# Designing a nanobody against a Streptomyces cyclophilin-like protein

The target is a Streptomyces protein with a cyclophilin-like fold, possibly one domain of a longer chain. The site spans several strands and neighbouring loops.

Target sequence: MKVALRVGDTTTQATLTDNATARAFATTLPVTVEMSDMLERELYGALPEPLPVAEKNRQTDYQAGQLVYWPPGPGLAVYYKHAGPPVPAPGMVVLGTIDGGLDAFTGHDGTAKVTIDRTG

Starting nanobody: QVQLVESGGGLVQPGRSLRLSCAASGYTSSINVMAWYRQAPGKQRELVASIYPGGVTDYADSVKGRFTISRDNGKNTVYLQMNSLKPEDTAVYYCNVNGRRYWGQGTQVTVSS

The two are predicted to dock like this:
Amino acid sequence: MKVALRVGDTTTQATLTDNATARAFATTLPVTVEMSDMLERELYGALPEPLPVAEKNRQTDYQAGQLVYWPPGPGLAVYYKHAGPPVPAPGMVVLGTIDGGLDAFTGHDGTAKVTIDRTG
Amino acid sequence: QVQLVESGGGLVQPGRSLRLSCAASGYTSSINVMAWYRQAPGKQRELVASIYPGGVTDYADSVKGRFTISRDNGKNTVYLQMNSLKPEDTAVYYCNVNGRRYWGQGTQVTVSS
């Protein structure tokens, strides 16, 4: 399943992973998340409602370009860089991978609105 | 402008406790992660403790079990409870928000006989 991420004047695309959390996330679209940069590696913002999580899918590893769900927030993050301190255990659930254009998520000093919707 | 004001440092004997506070102001976006760093003379600034969204904490190995980070709900204030202090904990302590490169003056902690 393909989704579009709009931030400012830029739109990028991501491919959602086939897991229960990503499928539940897809049912909430379109969504706008007010995000702030944290750790000079990701944009993060709160989600209004928690998503279902299988604990076996939580991981501390990540790669630049991943869209992830942070269960304790609950929150959504876009990783644009692999840097800084490790993600604390038990970690997060990967929702998908951004197909390119990660520069759109860099350089934000204030709130960035990220709108996510299905392509089609 | 973004301002970070640390307080609560001092001179204490080994085995004693201190509680640090930091107030953050001037932010126009959400503060998602708050942290404490420290810098001893001649050393690089190092991460001590972090508190993530949802209250998840993480600690440097050298302070686990002795230090506790906490955050005040509804305020941009972070605390560091430092128990069982050792001479090796001597440093200037800095708070940090969102991992940004904004720093205050810090608060000196000196652990000495």

The target's strands present Met38, Tyr44 and Trp70 alongside polar Ser36 and acidic Asp37. Its loops add Leu39, several prolines, and acidic Glu40 and Asp109. Numbering runs sequentially along each chain, with no antibody scheme.

All structures and effects on binding here are computed predictions, not measurements. Each round makes one or more swaps in the binder and compares the result with the template, the best design so far.

Round 1. Gly99→Asp changes a CDR3 residue that grazes target Leu39 and Glu40. The interface is predicted to become far weaker. No reliable binding arrangement emerges, so the cause is uncertain: the loop may need glycine's backbone freedom, and Glu40 may repel the added charge.

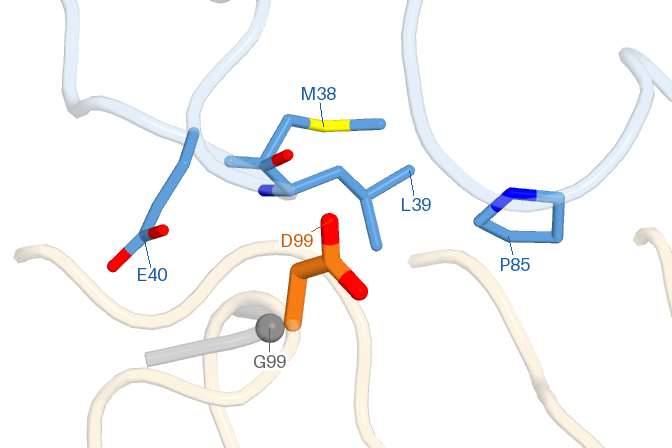
Gly99→Asp laid onto the template's pose, with the old residue gray, the new orange, and target Met38, Leu39, Glu40 and Pro85 blue. Only one of the repeated predictions is pictured each time, with dashes for its possible hydrogen bonds; the text goes by what most predictions agree on, which may be fewer bonds.

Round 2. Gly54→Tyr enlarges a CDR2 residue that skims target Pro72 and Gly73. In the model, this variant seems to bind much less strongly than the template. Tyrosine lies against both residues and target Tyr44 and Trp70, but CDR1 loses contacts, including binder Ser30's backbone hydrogen bond to target Ser36. The ring probably makes room for itself by shifting the binder.

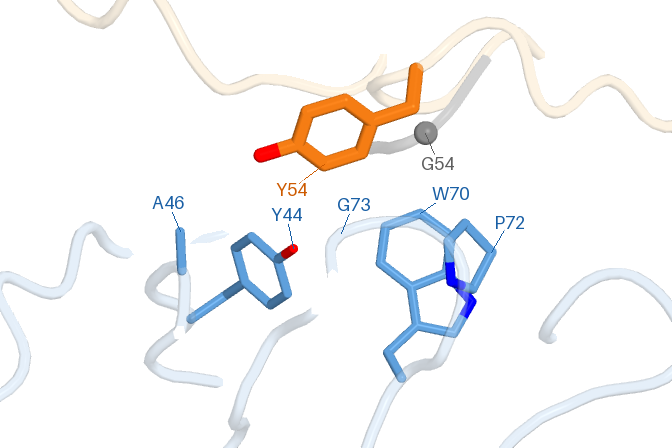
Gly54→Tyr with target Tyr44, Trp70, Pro72 and Gly73.

Round 3. Pro53→Met replaces a CDR2 proline that rests on target Tyr44 and Trp70 and makes a backbone hydrogen bond to the latter. Predicted binding strength is far lower than the template's. Methionine makes only glancing contacts and the bond is gone, suggesting that a long, flexible chain cannot replace the compact ring.

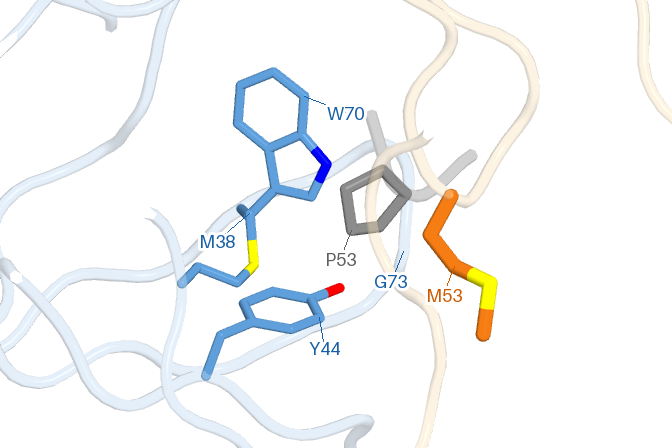
Pro53→Met with target Met38, Tyr44 and Trp70.

Round 4. Val33→Thr alters a CDR1 residue lying against target Met38. Interaction is expected to be strongly disfavoured. The variant cannot be placed on the target with confidence. Threonine is about valine's size, so the likely problem is a hydroxyl facing a nonpolar surface.

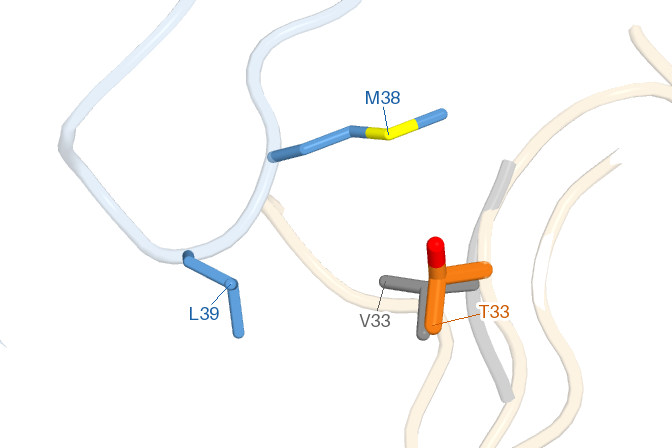
Val33→Thr with target Met38 and Leu39.

Round 5. Gly99→Asn returns to the CDR3 glycine near target Leu39 and Glu40. The interface is predicted to become weaker. Asparagine settles against Leu39, but binder Arg100 loses its salt bridge to target Asp109. Asparagine tolerates some backbone shapes typical of glycine, which may explain why it costs less than aspartate.

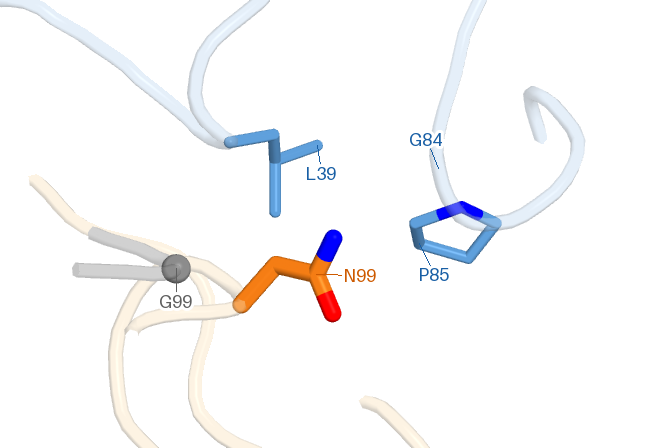
Gly99→Asn with target Leu39, Gly84 and Pro85.

Round 6. Ser30→Asp changes the CDR1 residue whose backbone bonds to target Ser36. The modelled variant seems to bind far less strongly than the template. The bond disappears, and binder Pro53 no longer rests on target Trp70. A swap can thus cost a backbone interaction, perhaps by displacing the loop.

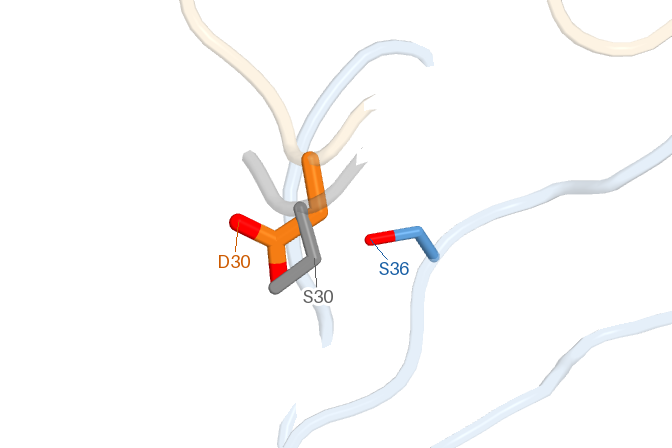
Ser30→Asp with target Ser36.

Round 7. Pro53→Val puts a branched side chain where proline meets target Tyr44 and Trp70. Computed binding strength is lower than the template's. Valine keeps the Tyr44 contact and the backbone bond but loses the close fit with Trp70. Being compact, it may imitate proline better than methionine does.

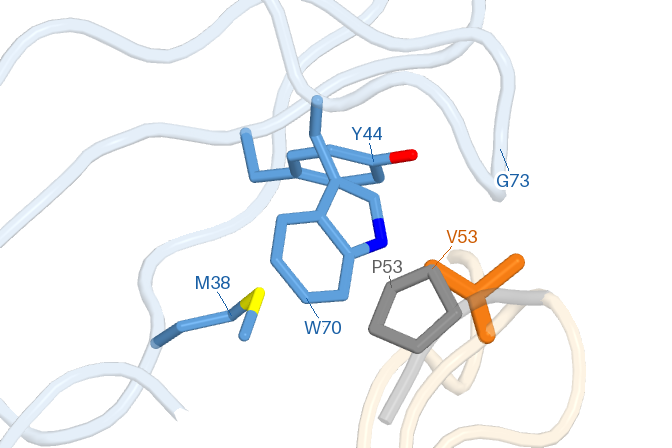
Pro53→Val with target Met38, Tyr44 and Trp70.

Round 8. Arg101→Asn replaces a CDR3 arginine that lies against target Glu40 in a salt bridge. Interaction is predicted to be favoured, and this variant becomes the template. Asparagine makes no lasting target contact, and binder Tyr52 leaves target Met38. The contacts do not explain the gain.

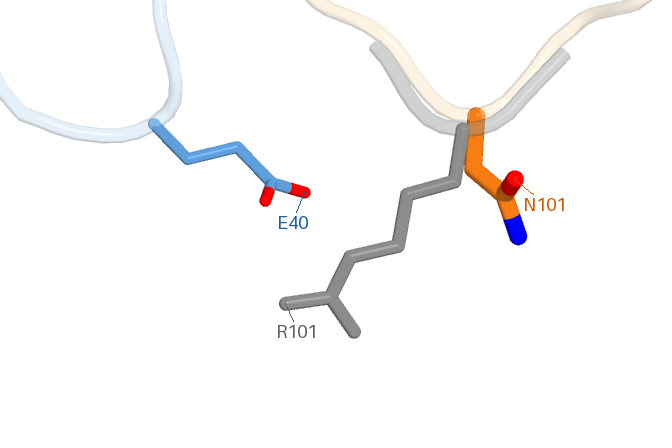
Arg101→Asn with target Glu40.

Round 9. Gly99→Pro puts a ring into CDR3 where glycine brushes target Leu39 and Glu40. The interface is expected to become far weaker. Proline meets target Ser36 and Met38 instead, while binder Ser29, Ser30 and Asn32 lose contacts. Its constrained backbone probably forces the binder to sit differently.

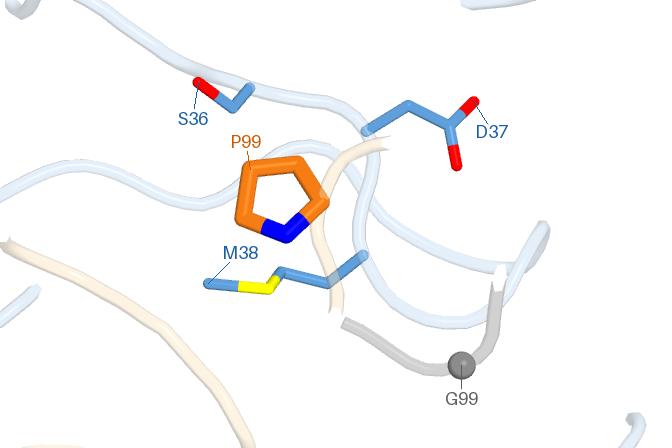
Gly99→Pro with target Ser36, Asp37 and Met38, the old binder laid onto the new pose.

Round 10. Pro53→Asn + Val56→Met changes CDR2 where proline engages target Tyr44 and Trp70, and valine touches target Trp70, Pro72 and Pro88. The prediction suggests much weaker binding than the template's. No dependable pose results. Losing proline is a plausible cause, but the swaps' effects cannot be separated.

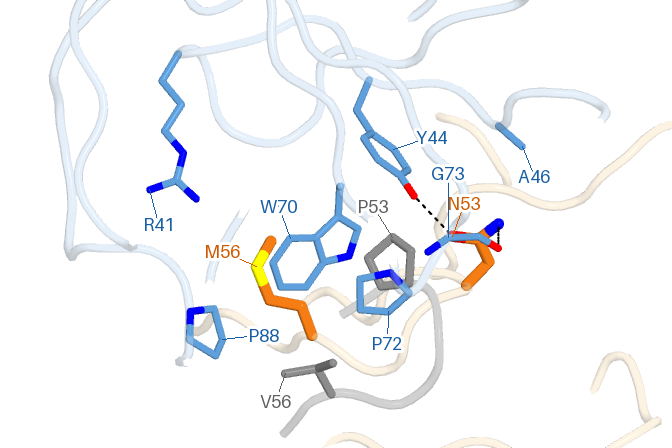
Pro53→Asn + Val56→Met with target Tyr44, Trp70, Pro72 and Pro88.

Round 11. Ser29→Phe enlarges a CDR1 residue that sits against target Gly110 and Thr111. Modelled binding strength seems far lower than the template's. Phenylalanine finds no stable partner, binder Ser30 loses its backbone bond, and binder Asn32 leaves target Met38 and Tyr44. The ring may simply be too large here.

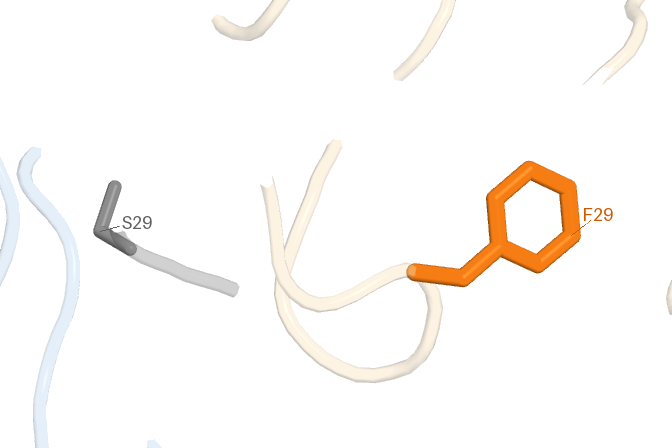
Ser29→Phe, with the old binder laid onto the new pose.

Round 12. Pro53→Tyr + Gly54→Leu replaces the proline at target Tyr44 and Trp70 and the glycine near target Pro72 and Gly73. Interaction is predicted to be strongly disfavoured. The binder has no convincing placement. Crowding in CDR2 would fit earlier rounds, although neither swap is tested alone.

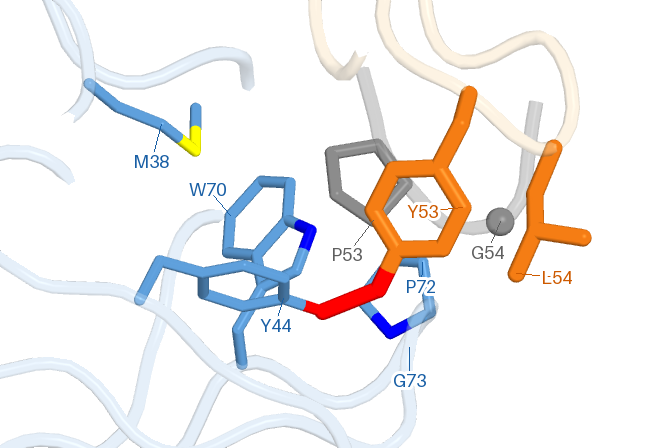
Pro53→Tyr + Gly54→Leu with target Tyr44, Trp70, Pro72 and Gly73.

Round 13. Ser29→Ile puts a branched hydrocarbon where serine touches target Gly110 and Thr111. The computed interface becomes weaker. Isoleucine makes no persistent contact, and binder Ser30 and Asn32 lose their partners as in round 11. Bulk here again appears to unseat CDR1.

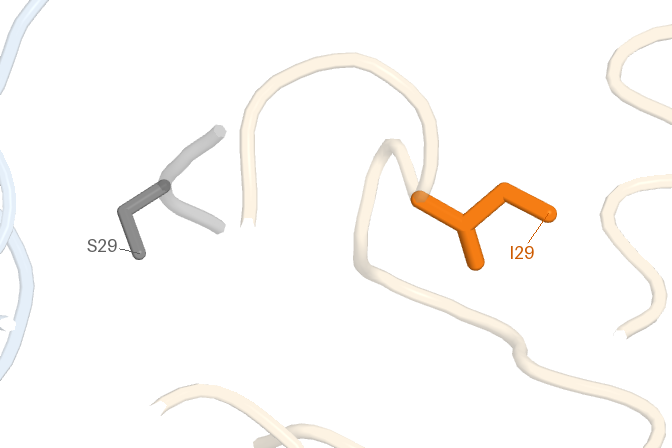
Ser29→Ile, with the old binder laid onto the new pose.

Round 14. Asn32→Phe changes a CDR1 residue touching target Met38 and Tyr44. In the model, the variant seems to bind about as strongly as the template, which stays. The ring keeps both contacts and adds target Ser36 and Gly45. Binder framework residue Leu47 leaves target Pro85, possibly offsetting that gain.

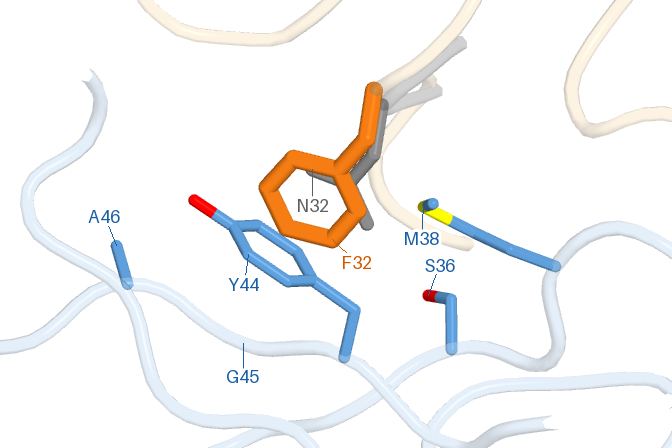
Asn32→Phe with target Ser36, Met38, Tyr44 and Gly45.

Round 15. Gly99→Ala adds a methyl group to the glycine beside target Leu39 and Glu40. Predicted binding strength is far lower than the template's. Alanine only grazes Leu39, and binder Ser29, Ser30 and Asn32 lose contacts. So large an effect from so small a group supports a need for glycine's backbone geometry.

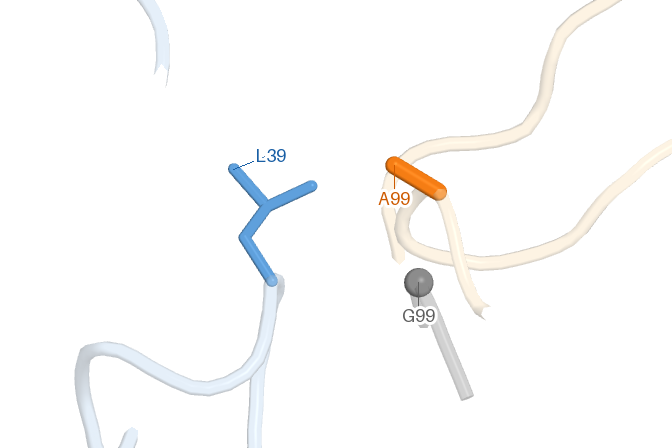
Gly99→Ala with target Leu39.

Round 16. Val33→Phe enlarges the CDR1 valine, which now touches target Met38 and Leu39. Interaction is expected to be favoured, and the variant becomes the template. Phenylalanine keeps both partners. Binder Tyr52 regains target Met38 and hydrogen-bonds to the backbone of target Pro86, while binder Asn32 leaves Met38. The ring probably covers this nonpolar patch more fully, consistent with threonine's poor showing.

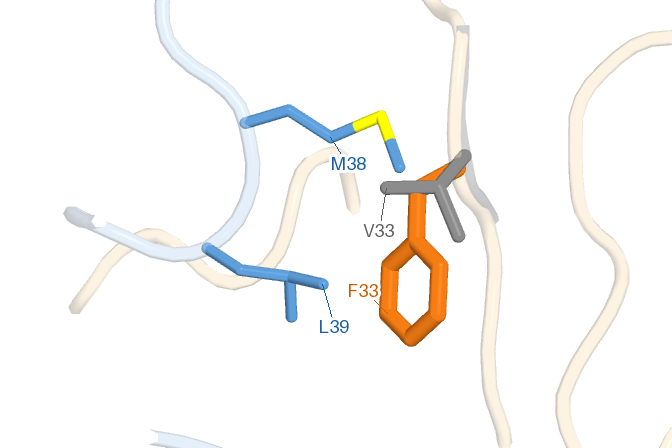
Val33→Phe with target Met38 and Leu39.

Round 17. Asn32→Met replaces an asparagine that now hydrogen-bonds to target Ser36 and touches target Tyr44. The interface is predicted to become neither stronger nor weaker, so the template stays. Methionine lies against target Ser36, Met38 and Tyr44, perhaps trading the hydrogen bond for packing of similar value.

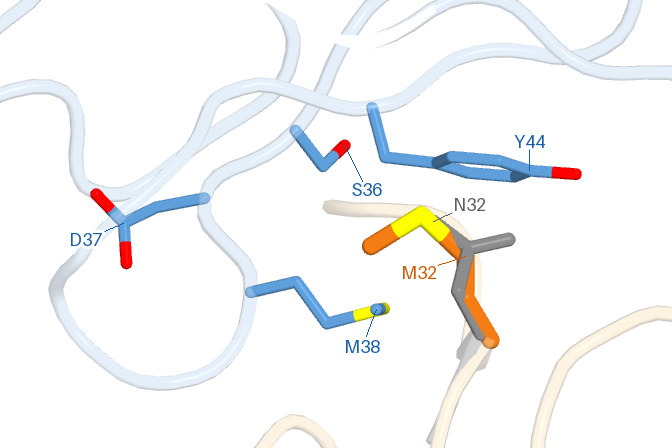
Asn32→Met with target Ser36, Met38 and Tyr44.

Round 18. Ser29→Gly + Asn32→Phe changes the serine against target Gly110 and the asparagine at target Ser36 and Tyr44. The modelled variant seems to bind more strongly than the template, and both swaps are kept. Glycine skims target Ser36 and Thr111, while phenylalanine covers target Ser36, Met38, Tyr44 and Gly45. A more pliable loop may help seat the ring, but neither swap is tested alone on this template, so the credit belongs to the pair.

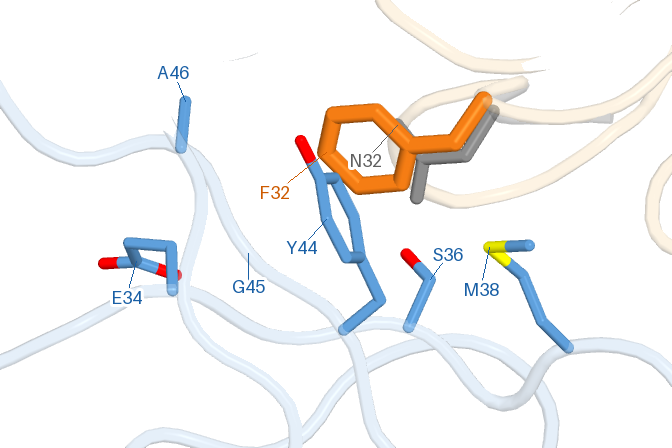
Asn32→Phe with target Ser36, Met38, Tyr44 and Gly45.

Round 19. Val56→Trp enlarges the CDR2 valine among target Trp70, Pro72 and Pro88. Computed binding strength is lower than the template's. Tryptophan keeps those partners, reaches target Pro90 and hydrogen-bonds to the backbone of target Ala89. These added contacts leave the decline unexplained.

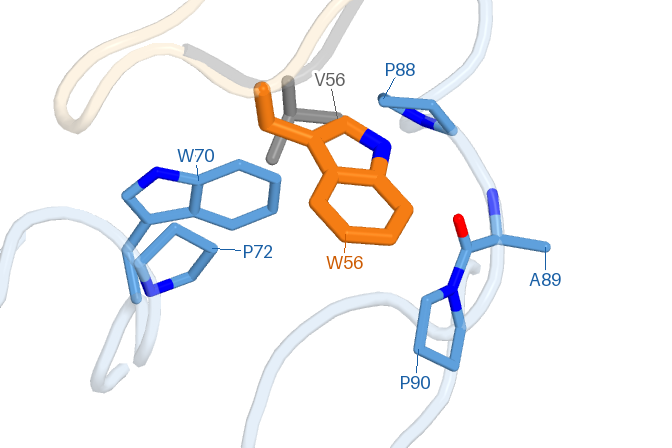
Val56→Trp with target Trp70, Pro72, Pro88, Ala89 and Pro90.

The best design comes from round 18 and carries Ser29→Gly + Asn32→Phe + Val33→Phe + Arg101→Asn. It is predicted to bind far better than the starting nanobody, with a confidently modelled interface.

Final sequence: QVQLVESGGGLVQPGRSLRLSCAASGYTGSIFFMAWYRQAPGKQRELVASIYPGGVTDYADSVKGRFTISRDNGKNTVYLQMNSLKPEDTAVYYCNVNGRNYWGQGTQVTVSS

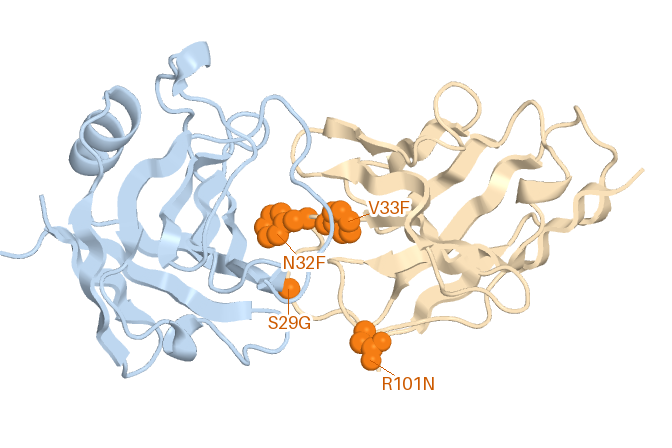
The final complex, with the target pale blue, the binder pale orange, and side chains that differ from the start as orange spheres.

Against this target, the predictions favour nonpolar cover for its Met38, Leu39, Tyr44 and Trp70. Binder position 33 does best with phenylalanine. Position 32 accepts asparagine, methionine or phenylalanine, with a gain seen only when phenylalanine arrives together with Gly29. In CDR2, compact Pro53 and Val56 sit against target Trp70, while binder Tyr52, Asp58 and framework Leu47 meet the target's loop prolines.

The favoured design also keeps its polar anchors: backbone hydrogen bonds from binder Ser30 to target Ser36 and binder Asn98 to target Leu39, salt bridges from binder Arg100 to target Asp37 and Asp109, and a hydrogen bond from binder Tyr102 to target Asp109. The salt bridge to target Glu40 appears dispensable, since asparagine is preferred at binder position 101.

In the binder, the predictions argue against bulk at 29, 54 and 56, aspartate at 30, polar threonine at 33, and replacing Pro53 or Gly99. These small residues probably let the loops sit closely on the target, and extra contacts from a larger side chain do not reliably repay disturbing them.